Swaps in a minibinder against a Clostridioides difficile AraC family transcriptional regulator

Target sequence: MSILEMFSEYSKQDRYYNNILNHLIMVFFAKLLRGYENSIEVPNMTKKDNLKNTHILTYIQDNYFDITLEEFANEFHFSIPYCSKIIKEIAGCNFTQLLQRIRLERAESLLINTNISIADISNNVGYPNVEHFIRLFNKKYNMSPSKYRKNTSKI

Starting binder, 68 residues: PSEEMRDFLKRLFYLLFTNVLGREPTEELYEEADRYAKEVVEELEKSGDPKSIDEIFKKYFKKIIKEN

Modelled complex:
Amino acid sequence: MSILEMFSEYSKQDRYYNNILNHLIMVFFAKLLRGYENSIEVPNMTKKDNLKNTHILTYIQDNYFDITLEEFANEFHFSIPYCSKIIKEIAGCNFTQLLQRIRLERAESLLINTNISIADISNNVGYPNVEHFIRLFNKKYNMSPSKYRKNTSKI
Amino acid sequence: PSEEMRDFLKRLFYLLFTNVLGREPTEELYEEADRYAKEVVEELEKSGDPKSIDEIFKKYFKKIIKEN
Repeated sequence: MSILEMFSEYSKQDRYYNNILNHLIMVFFAKLLRGYENSIEVPNMTKKDNLKNTHILTYIQDNYFDITLEEFANEFHFSIPYCSKIIKEIAGCNFTQLLQRIRLERAESLLINTNISIADISNNVGYPNVEHFIRLFNKKYNMSPSKYRKNTSKI
Repeated sequence: PSEEMRDFLKRLFYLLFTNVLGREPTEELYEEADRYAKEVVEELEKSGDPKSIDEIFKKYFKKIIKEN
């Protein structure tokens, strides 16, 4: 109902708090929106725009290992400036940052779900220099890949 | 404490962006959510009344909705 009530739930972190909190937050937002009657135009990418954006993201995710902005622009018949705009709109970051995010997220998945060595993970996600990979991973996740695996491995 | 409240407000703004406004999850969006959370906490501290948080949040909610 109020932010203080939701914050109390957040702070206690009692049994089921995350599920309770998520539902309370959505009810809270719904009531705020209702108070404005037509108060927001929900960002509705059209179904066509959503399909195109999904295809773009899938292409980059499938080719992240060595794709360049020029190769992306050529594949979709876009100008390079237009590609930069679309990537910012879809991903909220520039192309270089998007690739880094994808590579590090793939590495995270490999750390959690496999026993592949840190060096081999680095190579598999497109970082031939493992020390560079470790620095980037540490910057994003605030710990080394080895420590991350120790804390989160399912295996 | 104001740090825990900031972390909660950051989650609240982030869910506003992703689940209400339909924006894609990104690190930049998470940082934007944190900037709004910081401003709410600062304004709350100036008010001196913890119960004012709902009104303060609603002000930023309206601003975000209008701008998006």

Every structure and outcome here comes from computation, not from an assay.

1. Q: Compared with the starting design, our first incumbent, does p.Thr26Tyr + p.Phe61Ile improve predicted binding? A: No, it declines. In binder helix 3, Phe61 lies against target Leu32, Leu33 and Tyr36, whereas the smaller Ile reaches only Leu32. Tyr26, in a binder loop, finds no steady partner. Lost hydrophobic packing is a plausible cause, though neither swap is isolated.

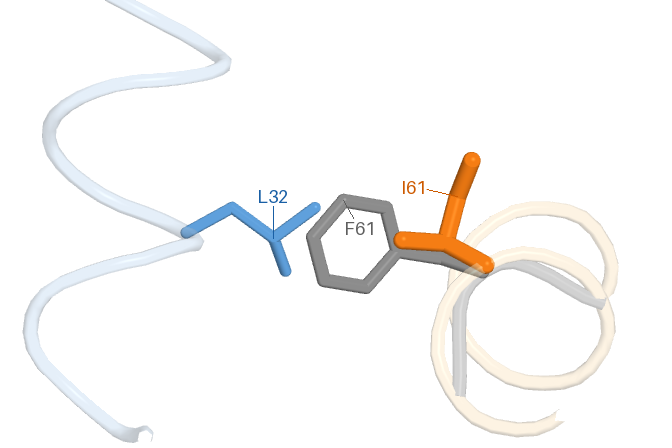
p.Phe61Ile beside target Leu32, with the old side chain gray, the new one orange and target residues blue. These views use one predicted model apiece and draw its polar contacts as dashes; the discussion ignores those that don't recur across predictions.

2. Q: Does p.Asp54Phe strengthen or weaken the modelled complex? A: It does neither. This helix 3 position trades contact with target Ser2 and a hydrogen bond to the Ile3 backbone for packing against Ile3, Phe28 and Leu32. Binder Phe57 loses target Leu32, so gains and losses may cancel.

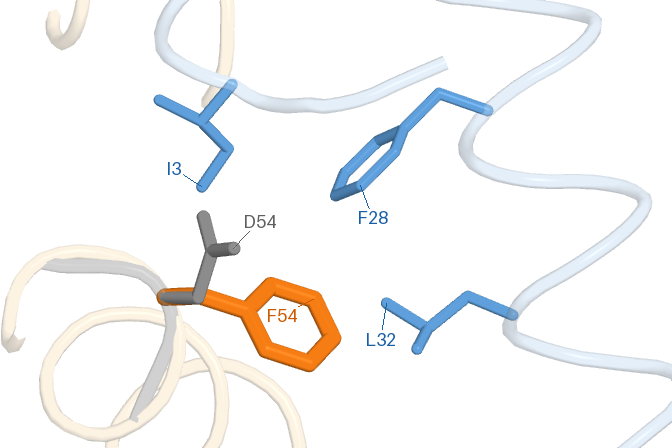
p.Asp54Phe with target Ile3, Phe28 and Leu32.

3. Q: Is p.Lys10Arg + p.Leu12Met a stronger or weaker predicted binder than the incumbent? A: Stronger, and it becomes the incumbent. Both swaps sit in helix 1, and the pose shifts. Arg10 hydrogen-bonds to the backbone of target Asn113, where Lys had no steady partner. Met12 keeps leucine's contacts with target Ile3, Ile25 and Phe29 and adds Met6 and Phe28, suggesting that a longer, flexible chain fills this hydrophobic patch better. Either swap could be responsible.

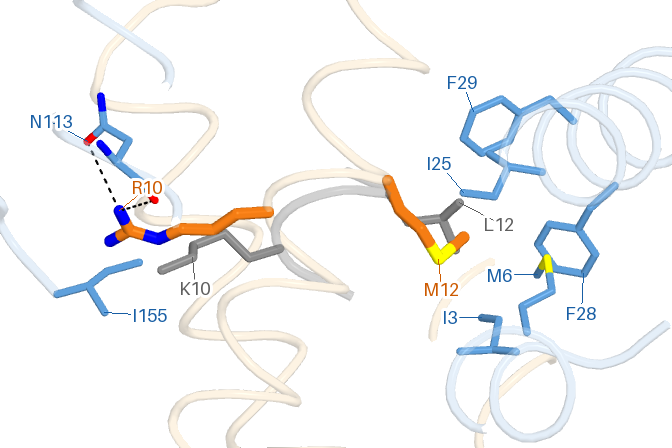
p.Lys10Arg + p.Leu12Met with target Ile3, Met6, Ile25, Phe28, Phe29 and Asn113.

4. Q: Is p.Arg10Pro + p.Lys66His predicted to bind more strongly? A: No, more weakly. Pro10 gives up the hydrogen bond to target Asn113 and, lacking a backbone NH, may distort helix 1. In helix 3, His66 only grazes target Tyr36, as Lys did.

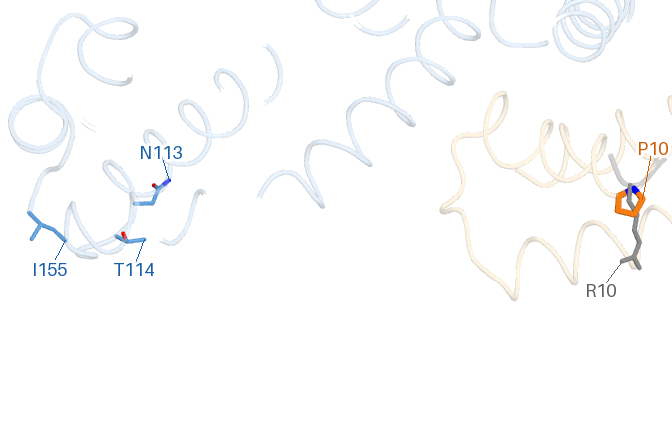
p.Arg10Pro near target Asn113, Thr114 and Ile155.

5. Q: Is predicted binding preserved, improved or reduced after p.Phe8Trp + p.Leu16Trp? A: Greatly reduced, with no reliable placement of the binder. In the incumbent's helix 1, Phe8 nestles among target Met6, Phe7, Tyr10 and Leu21, and Leu16 meets Phe29. One or both tryptophans may be too bulky.

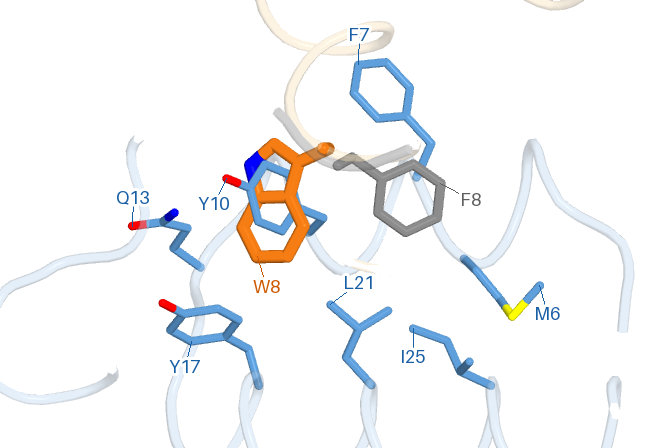
p.Phe8Trp laid onto the earlier pose, near target Met6, Phe7, Tyr10 and Leu21.

6. Q: Does p.Glu24Phe improve predicted binding over the incumbent? A: No, it is on a par. Glu24, in the loop after helix 1, has no steady partner. In a shifted pose, Phe reaches target Leu57, Ala91, Leu98, Arg101 and Ile102, and forms a backbone-to-backbone hydrogen bond with Ile90. Binder Val20 and Tyr36 lose target Phe29 and Ile3, respectively, which may offset the gain.

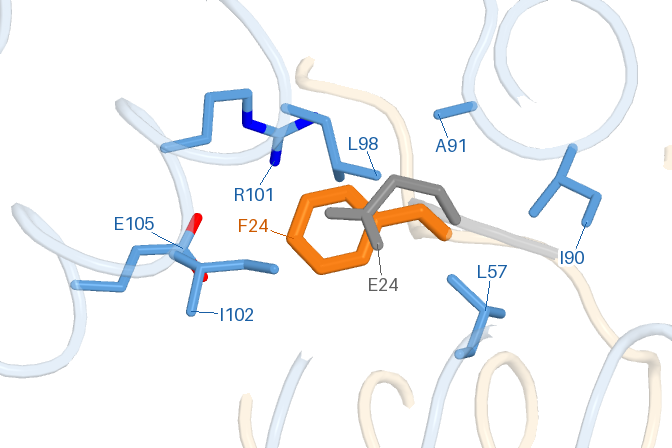
p.Glu24Phe with target Leu57, Ile90, Ala91, Leu98, Arg101 and Ile102.

7. Q: Does p.Leu16Ile + p.Ile53Phe strengthen or weaken the predicted complex? A: It weakens it sharply. Ile16 still meets target Phe29, and Phe53 in helix 3 adds target Leu4 to Ile3. However, the pose moves, and binder Met12, Tyr36 and Leu44 lose target Met6, Ile3 and Leu4, respectively. Altered side-chain shapes may disturb the neighboring packing.

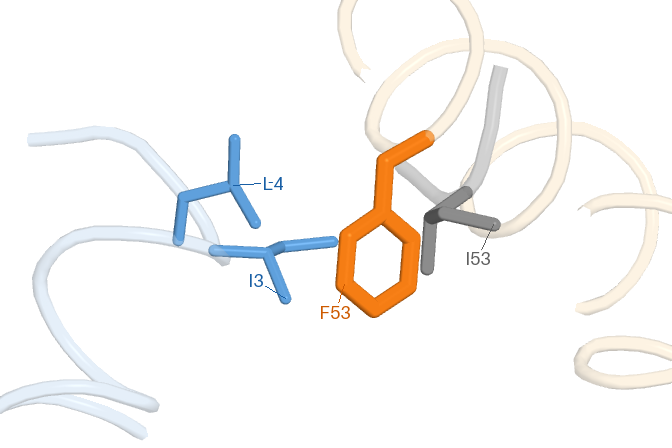
p.Ile53Phe with target Ile3 and Leu4.

8. Q: Is p.Glu4Ser + p.Arg11Ala expected to be a stronger or weaker binder? A: Much weaker, and its pose is uncertain. In the incumbent's helix 1, Glu4 rests against target Phe7 and Tyr10 and hydrogen-bonds to Ser11, while Arg11 hydrogen-bonds to Asn18 and Asn22. The short replacements probably cannot span these gaps, though their separate costs are unknown.

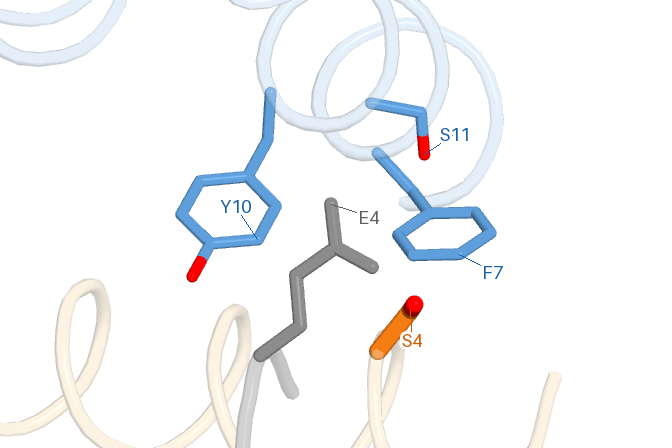
p.Glu4Ser near target Phe7, Tyr10 and Ser11.

9. Q: Is p.Leu16Asp + p.Asn68Ser a stronger binder in the prediction? A: No, it is far weaker, with no dependable pose. Asp replaces the leucine that covers target Phe29, and burying a carboxylate there would likely be costly. The binder's terminal Asn68 has no steady partner, but its swap could also contribute.

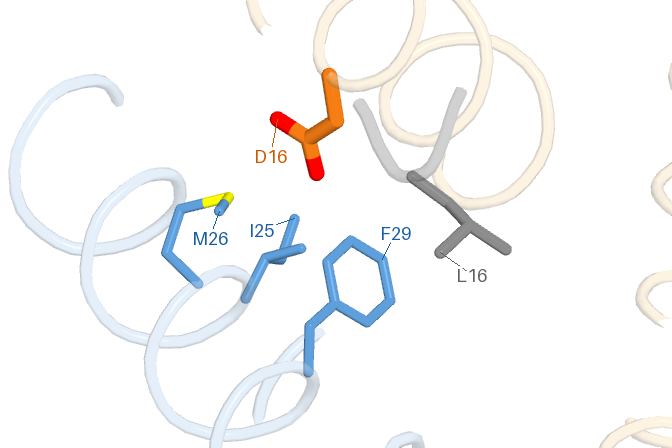
p.Leu16Asp laid onto the earlier pose, near target Ile25, Met26 and Phe29.

10. Q: Does p.Glu4Ile + p.Pro50Ala preserve, improve or reduce modelled binding? A: It reduces it greatly, leaving the pose unresolved. Ile cannot make glutamate's hydrogen bond to target Ser11, and Ala removes the helix 3 proline ring that touches target Leu4. Either change may matter.

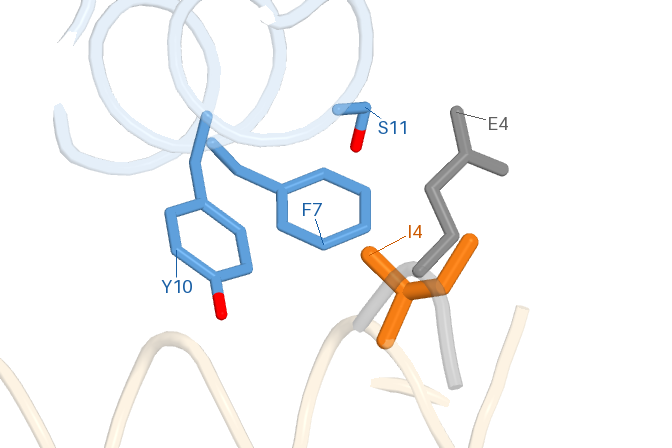
p.Glu4Ile near target Phe7, Tyr10 and Ser11.

11. Q: Against the incumbent, does p.Phe8Leu + p.Leu44Trp show improved predicted binding? A: No, it is about level. Leu8 keeps target Met6, Phe7 and Leu21 but loses Tyr10, which binder Asp7 picks up as the pose shifts, perhaps compensating. In helix 2, Trp44 only brushes target Leu4, against which leucine had packed.

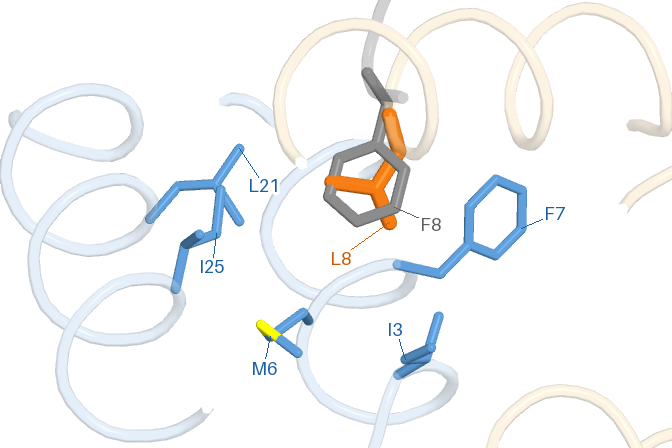
p.Phe8Leu with target Met6, Phe7 and Leu21.

12. Q: Does p.Asn68Asp strengthen or weaken the computed complex? A: It weakens it greatly. The binder's last residue gains a negative charge and goes from no steady contact to skimming target Asn44, in a shifted pose. The contacts do not explain the drop.

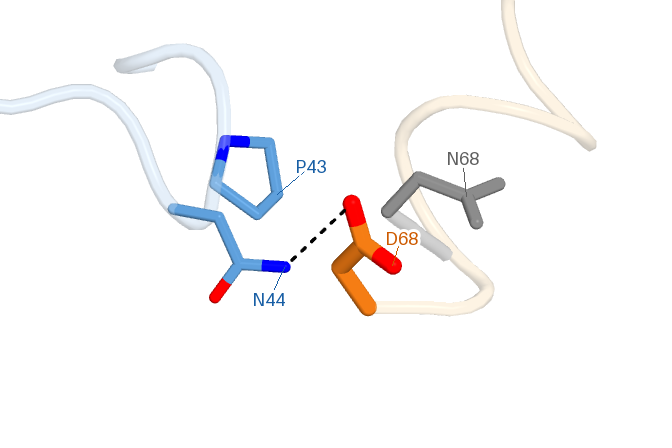
p.Asn68Asp near target Pro43 and Asn44.

13. Q: Is p.Leu16Glu + p.Arg23Tyr predicted to be stronger or weaker than the incumbent? A: Far weaker, and no convincing pose emerges. Arg23, in a binder loop, has no steady partner to lose. Glu16 again replaces the hydrophobic partner of target Phe29 with an acid, making it the likelier, though unproven, cause.

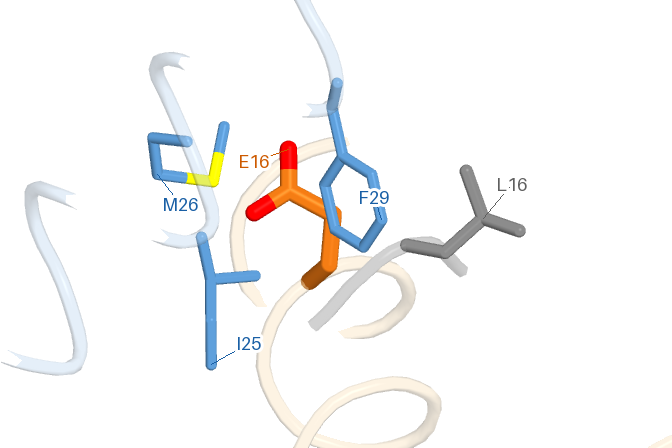
p.Leu16Glu laid onto the earlier pose, near target Ile25, Met26 and Phe29.

14. Q: Is p.Ile53Leu expected to bind more strongly? A: No, far more weakly, with no trustworthy pose. Binder Ile53 sits against target Ile3. Leucine has the same size but branches farther from the backbone, so exact shape appears to matter here.

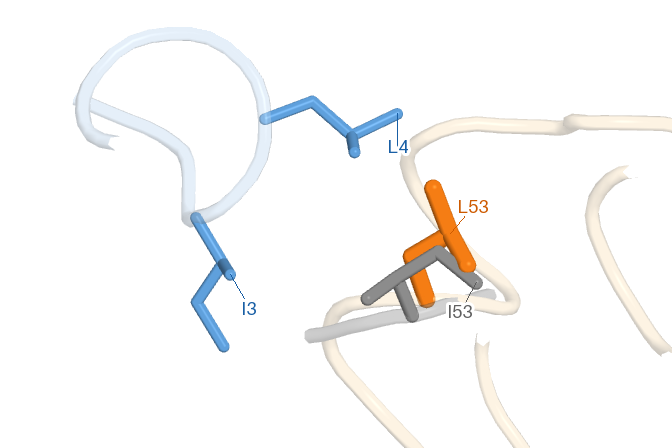
p.Ile53Leu laid onto the earlier pose, near target Ile3 and Leu4.

15. Q: Is predicted binding preserved, improved or reduced following p.Glu24Met? A: Improved, and this variant takes over as incumbent. Where Glu had no steady partner, Met24 settles against target Leu57, Ala91, Leu98 and Arg101, with a backbone hydrogen bond to Ile90. In the shifted pose, binder Tyr14 and the Pro25 backbone hydrogen-bond to target Gln61 and Arg101, respectively, and binder Thr18 meets target Leu57. Phe24 made similar contacts without a gain, so methionine's flexibility may give the better fit.

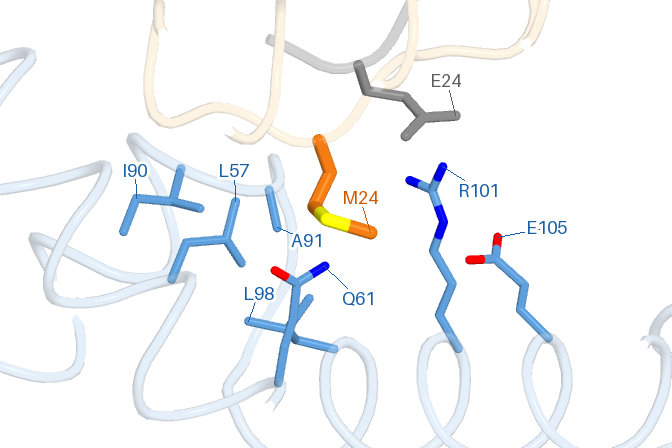
p.Glu24Met with target Leu57, Ile90, Ala91, Leu98 and Arg101.

16. Q: Compared with the incumbent, does p.Pro25Ser improve modelled binding? A: No, it declines. The binder loop loses its backbone hydrogen bond to target Arg101, the pose moves, and binder Tyr14 and Thr18 leave target Gln61 and Leu57. Proline's rigidity probably holds the loop in a useful shape.

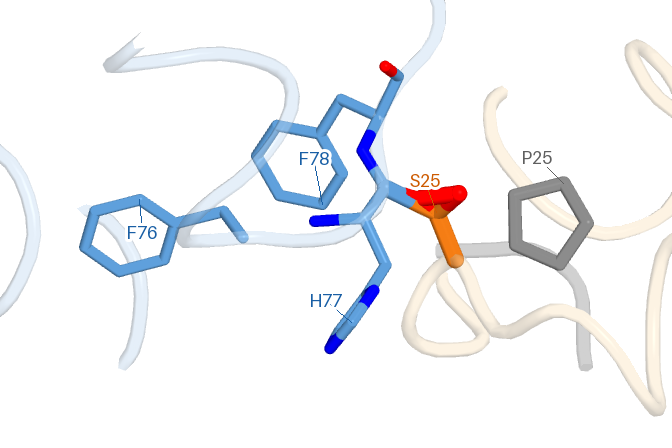
p.Pro25Ser with target Phe76, His77 and Phe78.

17. Q: Does p.Met12Ile + p.Ile65Val strengthen or weaken the predicted complex? A: It weakens it. The shorter Ile12 keeps target Ile25 and Phe29 but loses Ile3, Met6 and Phe28. In helix 3, Val65 gives up target Met45 and only grazes Ile40. Both swaps thin the hydrophobic packing, so either may contribute.

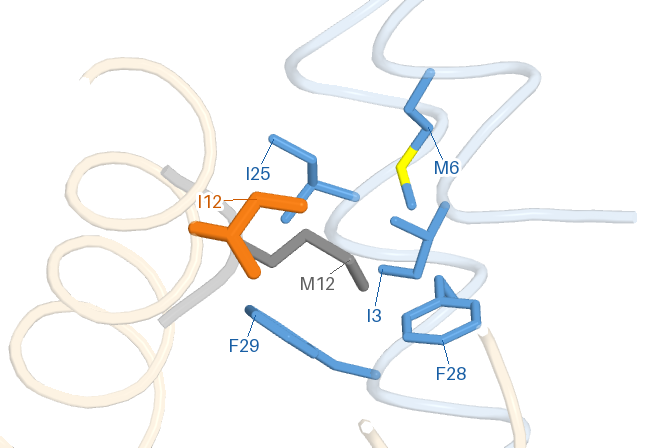
p.Met12Ile with target Ile3, Met6, Ile25, Phe28 and Phe29.

18. Q: Is p.Ile53Met + p.Ile65Val a stronger or weaker predicted binder? A: Weaker. Met53 keeps target Ile3 but loses Leu4, and Val65 moves from target Met45 to Tyr36 and Ile40. As the pose shifts, binder Tyr14 and Thr18 lose target Gln61 and Leu57. This fits a preference for isoleucine at position 53, although Val65 clouds the attribution.

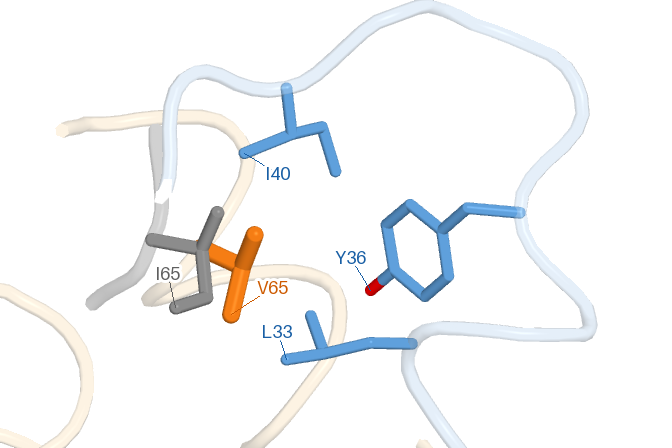
p.Ile65Val with target Leu33, Tyr36 and Ile40.

19. Q: Is p.Glu3Lys + p.Leu15Gln predicted to be a stronger binder? A: Yes, and it becomes the incumbent. In helix 1, Lys3 lies against target Ile112 and Thr152, where Glu had no steady partner. Gln15 keeps target Ile25, adds Met26 and turns leucine's contact with Asn22 into a hydrogen bond to its backbone, so an amide seems to suit this partly polar spot. Binder Asp7 gains hydrogen bonds to target Tyr10 and Ser109, while binder Glu4 loses Tyr10 and Ser11. Neither swap can be credited alone.

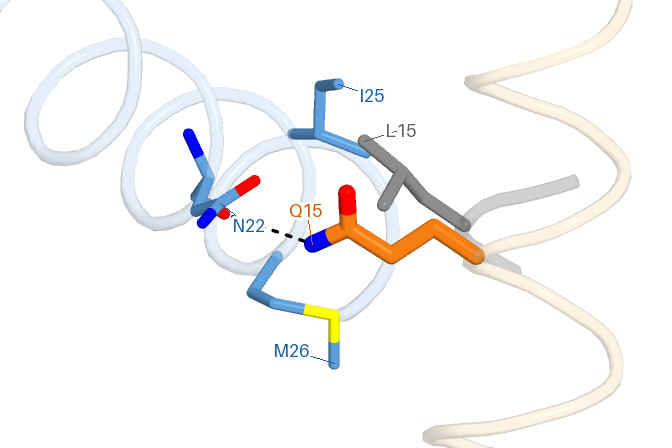
p.Leu15Gln with target Asn22, Ile25 and Met26.

The best design overall carries p.Glu3Lys + p.Lys10Arg + p.Leu12Met + p.Leu15Gln + p.Glu24Met. It has a confidently modelled interface and is predicted to bind far better than the start.

Final binder: PSKEMRDFLRRMFYQLFTNVLGRMPTEELYEEADRYAKEVVEELEKSGDPKSIDEIFKKYFKKIIKEN

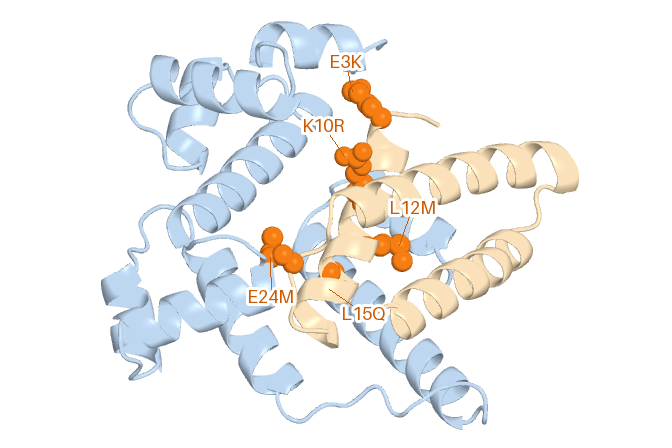
The final complex, with the target pale blue, the binder pale orange and side chains that differ from the start as orange spheres.

The predictions favor closely fitted hydrophobic side chains over the target surface running from Ile3 to Tyr36: Phe or perhaps Leu at binder position 8, flexible Met at 12, Leu at 16, Ile at 53, and aromatic rings at 57 and 61. They also favor Met24, with Pro25 beside it, for a second target patch around Leu57, Ala91 and Leu98. At the polar margins, binder Asp7, Arg11, Tyr14 and Gln15 supply hydrogen bonds to target Tyr10, Asn18, Gln61 and Asn22, respectively.

On their own, Leu53, Ser25 and Asp68 each lower predicted binding. Evidence from paired swaps also argues, less firmly, against acids at binder position 16, tryptophan at 8 or 16, proline at 10, and shorter side chains at 4, 11, 12, 61 or 65.